We start with a nanobody, 116 residues long, modelled against the small redox protein NrdH-redoxin. Both chains are numbered sequentially, with no antibody numbering scheme.

The target: MSGESGTLVVYTTTHCSDCRLAKAVLAETGTPYRHVNLDESPEAAATVMALNGGYRSVPTLVFPDGRVLVEPSRRELLEALKTMQRGA

The starting design: EVQLVESGGGLVQAGGSLGLSCSASGLTSSIDIMGWYRQAPGKQREFVARIYYSGGTHYADTVKGRFTISRDNAKNTVYLQMNSLKPEDTAVYYCSSVPDLYSGYWGQGTLVTVSS

Backbone model:
Amino acid sequence: MSGESGTLVVYTTTHCSDCRLAKAVLAETGTPYRHVNLDESPEAAATVMALNGGYRSVPTLVFPDGRVLVEPSRRELLEALKTMQRGA
Amino acid sequence: EVQLVESGGGLVQAGGSLGLSCSASGLTSSIDIMGWYRQAPGKQREFVARIYYSGGTHYADTVKGRFTISRDNAKNTVYLQMNSLKPEDTAVYYCSSVPDLYSGYWGQGTLVTVSS
Repeated sequence: MSGESGTLVVYTTTHCSDCRLAKAVLAETGTPYRHVNLDESPEAAATVMALNGGYRSVPTLVFPDGRVLVEPSRRELLEALKTMQRGA
Repeated sequence: EVQLVESGGGLVQAGGSLGLSCSASGLTSSIDIMGWYRQAPGKQREFVARIYYSGGTHYADTVKGRFTISRDNAKNTVYLQMNSLKPEDTAVYYCSSVPDLYSGYWGQGTLVTVSS
């Protein structure tokens, strides 16, 4: 699955308040993203763990430039989104 | 079935250099993301470097300018060139491979010891 640049991927679970916060920020900023819910696709836990040093933490956001944010605050996510737009 | 094998670890003096490699076998498709993580004794595993199939890279702040990640897509192999090594770089280094959104794999690790 090469060529995923330009699309942010967000890994979540269904009952996750931090995930809801991250989605709200993405909606607020008009940022398109691909959503992967681990409750619907449990095999994706292996991806999250491979990106997160072995931890199954959500939300985990994979940016097109290779940055990975785990459980970011609103401020951290907004700053990463600004950098993504400038560095693109 | 899928196996990631790291090599290149060893003992090196502070200020020295070491090259690591990691080969992925058992995969017939390209690997989107490959990376390196490390775990020092008593610490959590931490991110070191990541490289996309297209060649895009990202580094932890603690290694920027000293470490270089690269990959050979035909061989499904990722490399980590480590220069200007410090004792705090001592760790077991693990490679990871993320072929797609739904799979991820780890190697067994290779020990790097940097003596002062």

The nanobody sits against a target helix carrying T47, A50 and L51. Its framework residues Y37 and W106 meet the end of that helix, CDR3 reaches from T47 toward the target's V9 and R34, and CDR2 lies beside the target's G66 to V68. Every structure and every effect on binding here comes from computation, not experiment.

## Round 1: positions 53 and 96

We change Y to F at position 53 and S to K at position 96, and the predicted effect is negative. In CDR2, Y53 only grazes the target's S2. In CDR3, S96 packs against the target's A50 and hydrogen-bonds to its backbone. A long, charged lysine may fit poorly there, but the variant cannot be placed reliably, and neither mutation is tested alone.

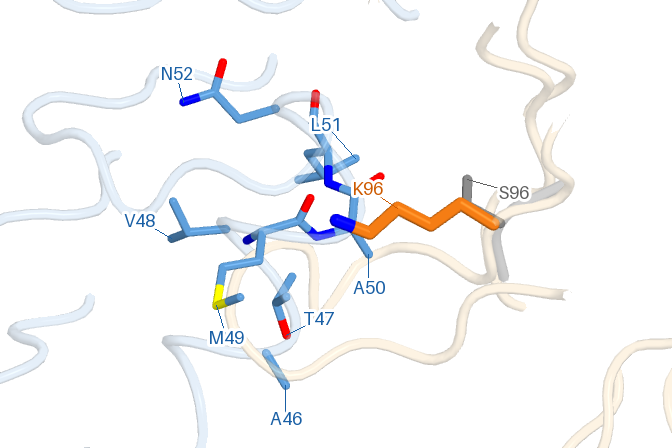
S to K at position 96, overlaid on the earlier pose near the target's A50 and L51, with the old side chain gray, the new one orange and target residues blue. Only one of the repeated predictions is pictured each time, with dashes for its possible hydrogen bonds; the text follows the consensus of the predictions, so the two can differ.

## Round 2: positions 104 and 105

G to P at position 104, together with Y to R at position 105, is predicted to destabilize the complex. Both original CDR3 residues lightly touch the target's helix around A50. Proline restricts the backbone and arginine adds charge, so either might disturb the loop, though no dependable pose emerges to tell us.

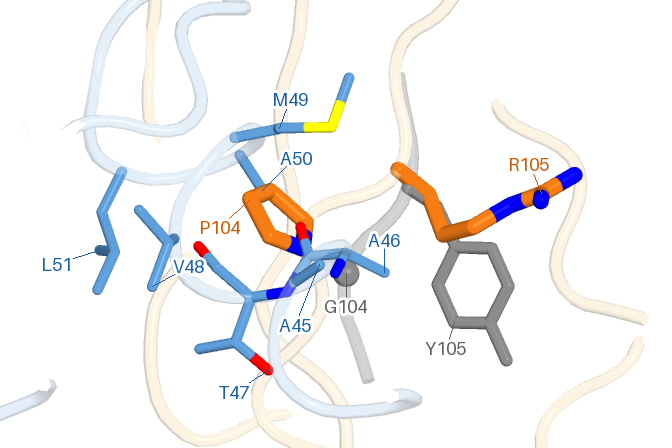
G to P at position 104 and Y to R at position 105, overlaid on the earlier pose beside the target's A46, T47 and A50.

## Round 3: position 102

For Y to R at position 102, the predicted effect is negative. This CDR3 tyrosine packs against the target's V36, S41 and E43, while its backbone bonds to T47. You might expect arginine to pair with that glutamate, but the model finds no convincing arrangement. The ring's broad packing surface may matter more than a complementary charge.

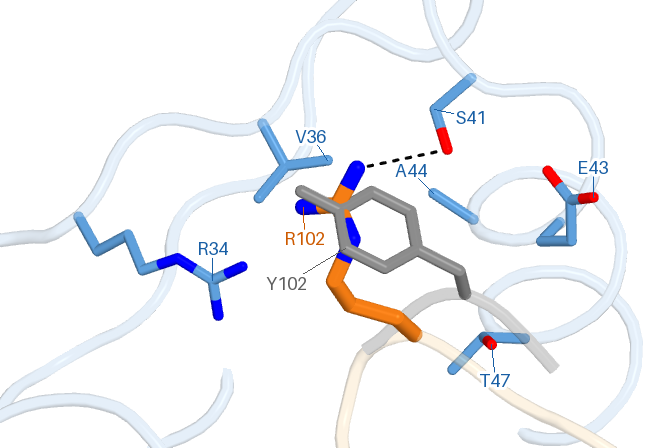
Y to R at position 102, with the target's V36, S41, E43 and T47.

## Round 4: positions 32, 53 and 102

Now we combine D to N at position 32, Y to R at position 53 and Y to S at position 102. The set is predicted to destabilize the complex, leaving its geometry uncertain. The binder's D32, in CDR1, and Y53 only brush the target's N-terminal end. Serine is too small to replace the packing of Y102, which makes that mutation a plausible but unproven cause.

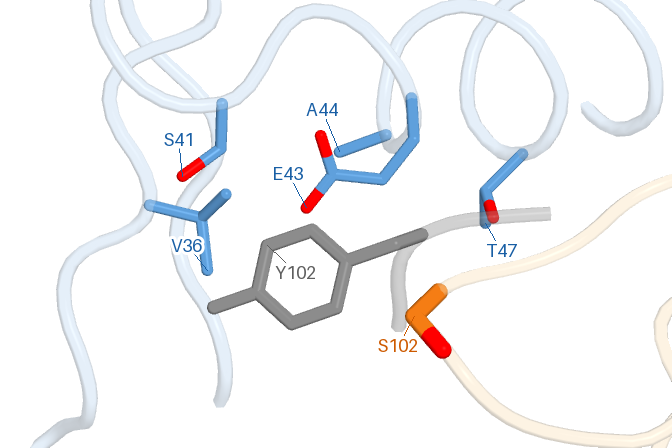
Y to S at position 102, near the target's V36, S41 and E43.

## Round 5: position 56

G to Q at position 56 is predicted to stabilize the complex, and it becomes the running best. The CDR2 glycine makes no lasting contact. Glutamine reaches the target's D65, packing against it and hydrogen-bonding to its backbone, as an amide side chain is well equipped to do.

Other contacts shift too. The binder's D32 gains a bond to the backbone of the target's S2, and the binder's Y52 moves its bond from the backbone of the target's F63 to that of G66. The benefit probably reflects both the new contact and these adjustments.

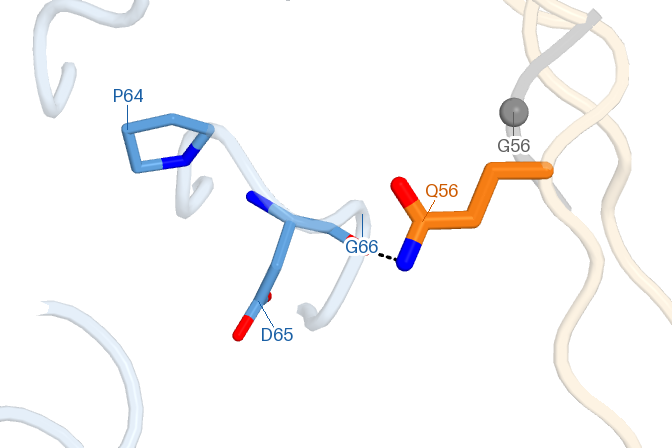
G to Q at position 56, beside the target's P64, D65 and G66.

## Round 6: positions 50 and 52

With Q56 in place, we try R to H at position 50 and Y to E at position 52. The predicted effect is strongly negative, with no trustworthy pose. In the running best, R50 bonds to the backbone of the target's L51 and packs on V68, while its CDR2 neighbour Y52 touches the target's S2 and G66. Histidine may lack the reach, or glutamate may be repelled by the target's D65.

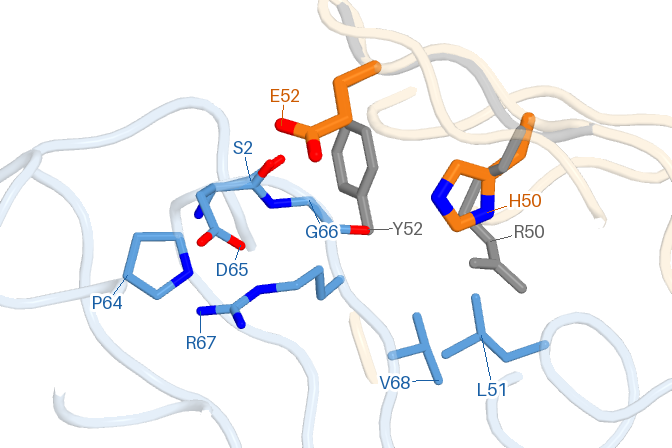
R to H at position 50 and Y to E at position 52, overlaid on the earlier pose near the target's L51, D65, G66 and V68.

## Round 7: position 101

L to S at position 101 is predicted to destabilize the complex severely. This CDR3 leucine nestles against the target's M1, V9 and R34, and its backbone bonds to Y11 and T47. Serine could in principle keep those bonds, yet the model cannot settle on a placement. I infer that the hydrophobic side chain anchors the loop.

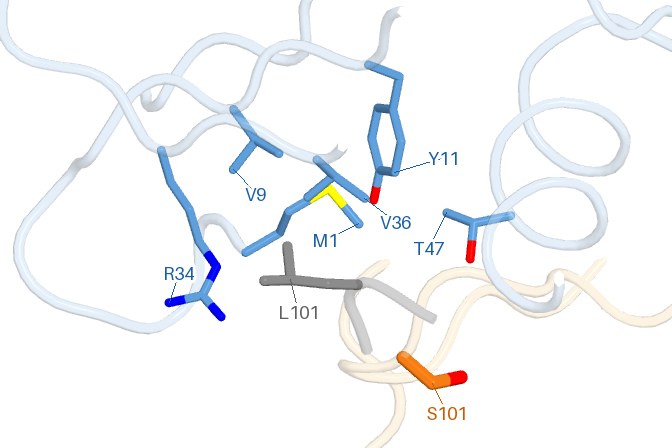
L to S at position 101, overlaid on the earlier pose among the target's M1, V9, Y11 and R34.

## Round 8: position 104

When we change G to A at position 104, the predicted effect is strongly negative. The glycine just skims the target's A46, T47 and A50, and the alanine variant has no reliable pose. Such light contacts don't explain the loss. Perhaps CDR3, in its present sequence, accommodates the extra methyl poorly.

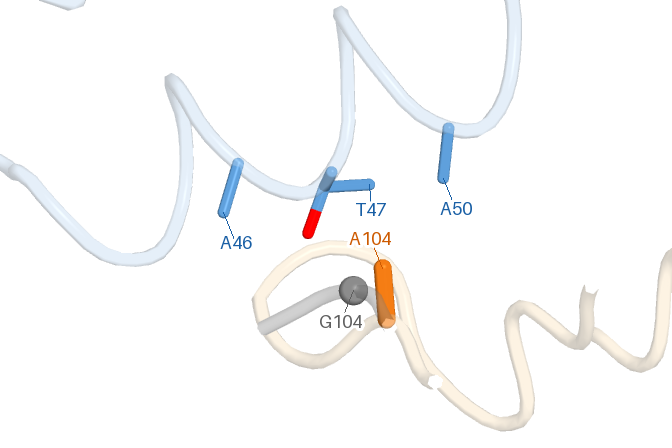
G to A at position 104, facing the target's A46, T47 and A50.

## Round 9: positions 52 and 102

Y to Q at position 52 and Y to V at position 102 are together predicted to destabilize the complex greatly. One ring lies against the target's S2 and G66, the other against V36, S41 and E43. Both replacements offer less packing surface, but with the docking unresolved we cannot apportion the loss.

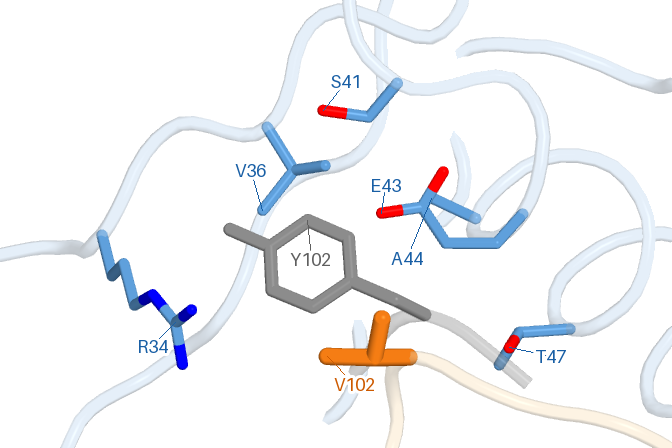
Y to V at position 102, with the target's V36, S41 and E43.

## Round 10: position 96

Next is S to N at position 96, and its predicted effect is strongly negative. The serine hydrogen-bonds to the backbone of the target's A50. Asparagine can also donate a hydrogen bond, but it is larger and may not find the right geometry in this setting. The modelled complex is too uncertain to say more.

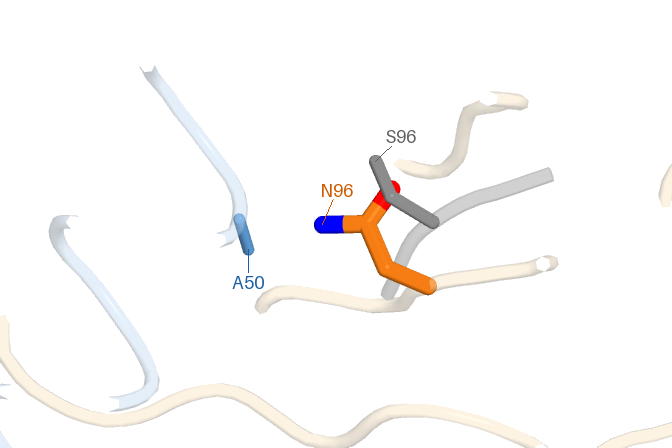
S to N at position 96, next to the target's A50.

## Round 11: positions 100, 102 and 103

We make D to S at position 100, Y to M at position 102 and S to G at position 103. This combination is predicted to destabilize the complex heavily, and no clear pose survives. All three original residues touch the target's T47, the last two through their own backbones. Losing the ring while adding a flexible glycine might loosen this stretch of CDR3.

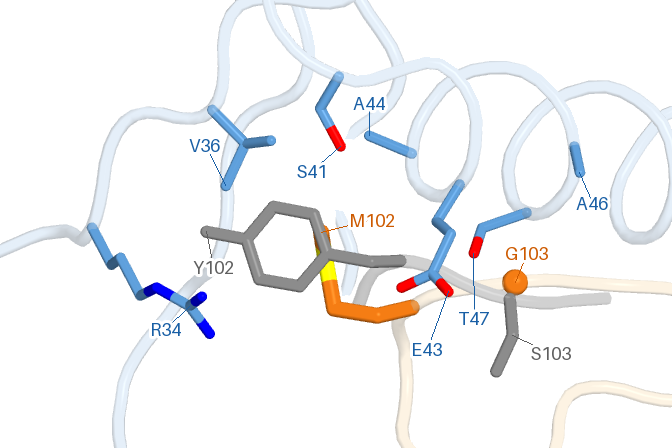
Y to M at position 102 and S to G at position 103, near the target's V36, E43 and T47.

## Round 12: position 104

G to Q at position 104 has a large negative predicted effect. A long polar side chain replaces a glycine at the surface of the target's helix, by A46, T47 and A50. Crowding is possible, although there is no credible pose in which to check.

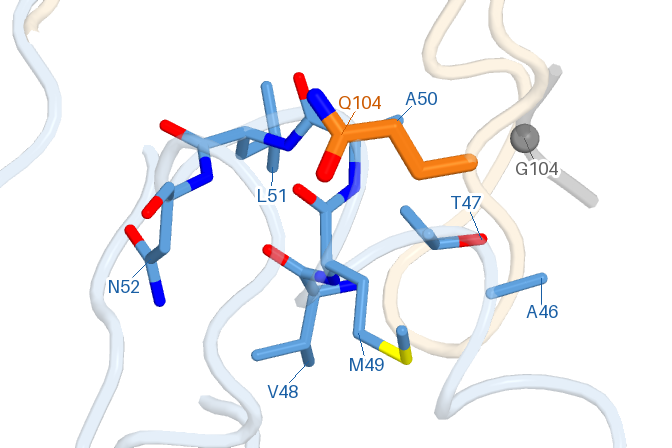
G to Q at position 104, overlaid on the earlier pose along the target's helix from A46 to N52.

## Round 13: positions 52, 103 and 105

Here we have Y to F at position 52, S to D at position 103 and Y to L at position 105. The predicted effect is negative, and the nanobody docks differently. F52 lacks the hydroxyl available to Y52 for bonding to the target's G66, and packs on the target's V9 and V62 instead. D103 only brushes the target's A50, without the backbone bond S103 makes to T47, and L105 has no persistent contact. The new hydrophobic packing apparently does not make up for what is lost.

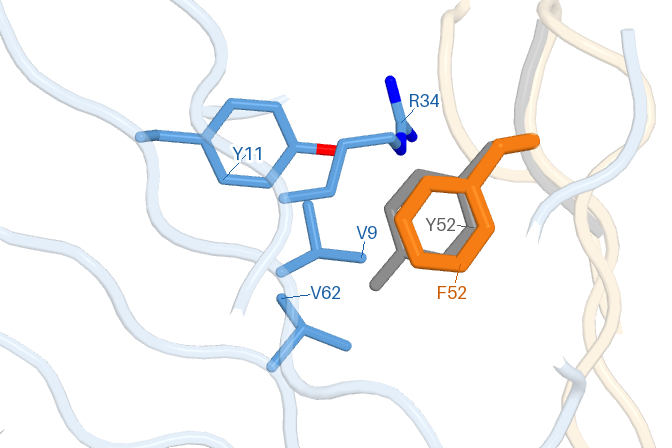
Y to F at position 52, with the old binder laid onto the new pose near the target's V9 and V62.

## Round 14: positions 52, 99 and 104

We combine Y to V at position 52, P to L at position 99 and G to A at position 104. This is predicted to stabilize the complex greatly, giving a new running best.

V52 packs on the target's D65, in place of the tyrosine's contacts with S2 and G66, and the binder's R50 picks up a bond to the target's G66 backbone. A104 and the binder's V98 now pack on the target's T47, and the binder's L101 reaches the target's V36. Meanwhile, the binder's Q56 and S96 lose their hydrogen bonds, and its Y37 stops packing on the target's L51.

Notice that A104 alone is unfavorable in round 8. Neither residue at position 99 steadily touches the target, but removing proline could let CDR3 make room for alanine. That is an inference, and the credit belongs to the combination.

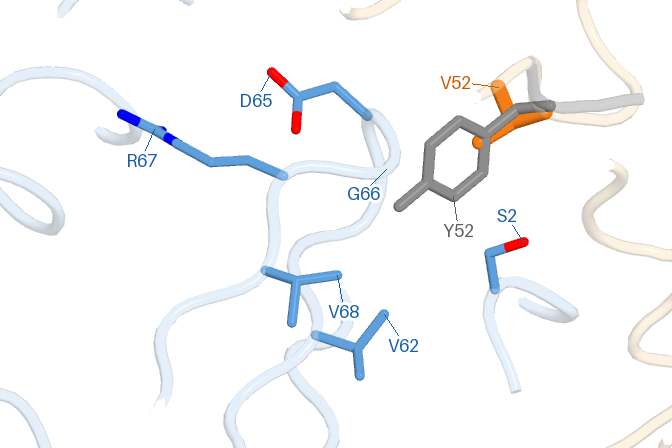
Y to V at position 52, with the target's S2, D65 and G66.

## Round 15: positions 100 and 103

Carrying V52, L99 and A104 forward, we try D to E at position 100 and S to W at position 103. The predicted effect is strongly negative, and the placement becomes doubtful. Both original residues bond through their backbones to the target's T47. Larger side chains, particularly tryptophan, may keep the loop from approaching so closely.

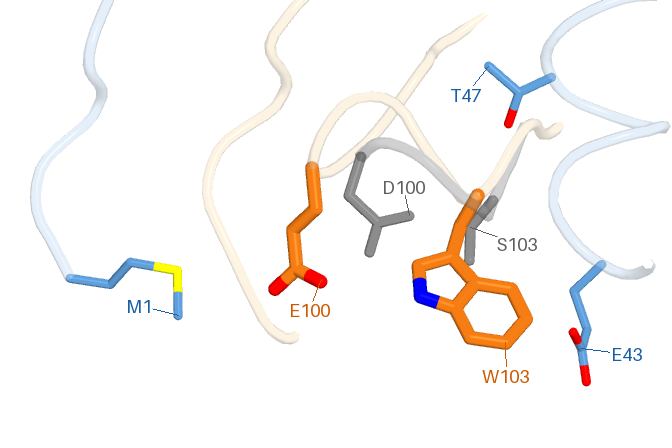
D to E at position 100 and S to W at position 103, near the target's M1, E43 and T47.

## Round 16: positions 33 and 103

I to V at position 33, paired with S to D at position 103, is predicted to destabilize the complex sharply. In CDR1, I33 packs on the target's M1 and L51, and valine has less reach. Aspartate adds charge where the binder's S103 meets the target's T47. Without a well-defined pose, either could be responsible.

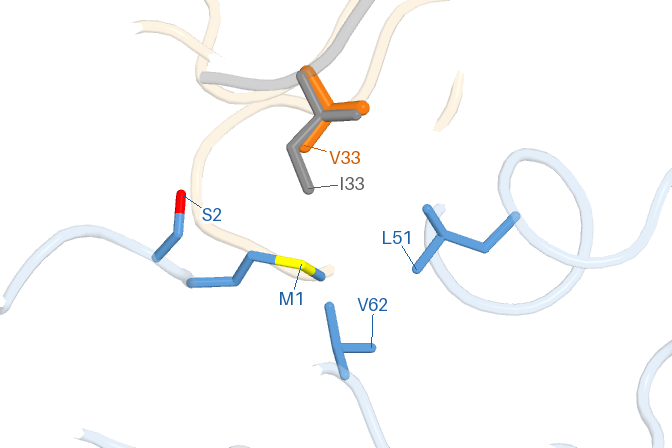
I to V at position 33, overlaid on the earlier pose near the target's M1 and L51.

## Round 17: positions 53 and 96

For Y to S at position 53 with S to N at position 96, the predicted effect is positive, and we keep both. S53 grazes the target's S2, where the tyrosine has no steady contact. N96 packs on the target's A50 and bonds to its backbone, although A104 loses its packing on the target's T47.

Compare round 10, where S96 already makes that bond and asparagine fares badly. Since round 14, the serine has only brushed the target's A50, so a longer side chain may now span the gap. We cannot separate this from any contribution of S53.

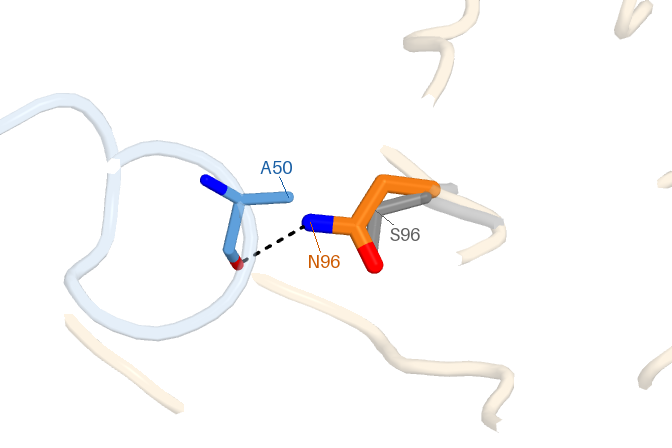
S to N at position 96, beside the target's A50.

## What the target wants

The round 17 design is the best overall, with a confidently modelled interface and much better predicted binding than the start. It carries V52, S53, Q56, N96, L99 and A104.

The final sequence: EVQLVESGGGLVQAGGSLGLSCSASGLTSSIDIMGWYRQAPGKQREFVARIVSSGQTHYADTVKGRFTISRDNAKNTVYLQMNSLKPEDTAVYYCNSVLDLYSAYWGQGTLVTVSS

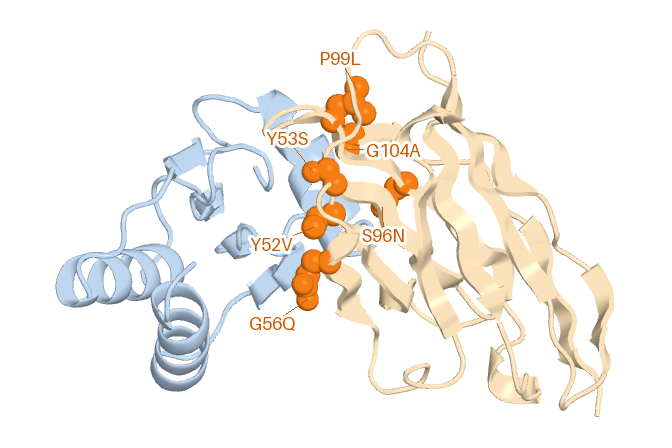
The whole final complex, with the target pale blue, the binder pale orange and side chains that differ from the start as orange spheres.

The predictions favor a CDR3 with hydrophobic leucine at 101, against the target's M1, V9 and R34, and tyrosine at 102, by the target's S41 and E43. The binder's backbone at 100, 101 and 103 bonds to the target's T47. They also favor side chains that hydrogen-bond to the target's backbone: Y37 and N96 around the target's A50, R50 at L51 and G66, and H58 at D65 and R67. Glutamine at 56 helps on its own and ends up packed against the target's D65.

They discourage a small polar residue at 101, arginine at 102 and glutamine at 104. Every variant replacing Y102 or S103 fares worse, though mostly alongside other mutations. A104 and N96 are favored only in combination, so their predicted value depends on the rest of the binder.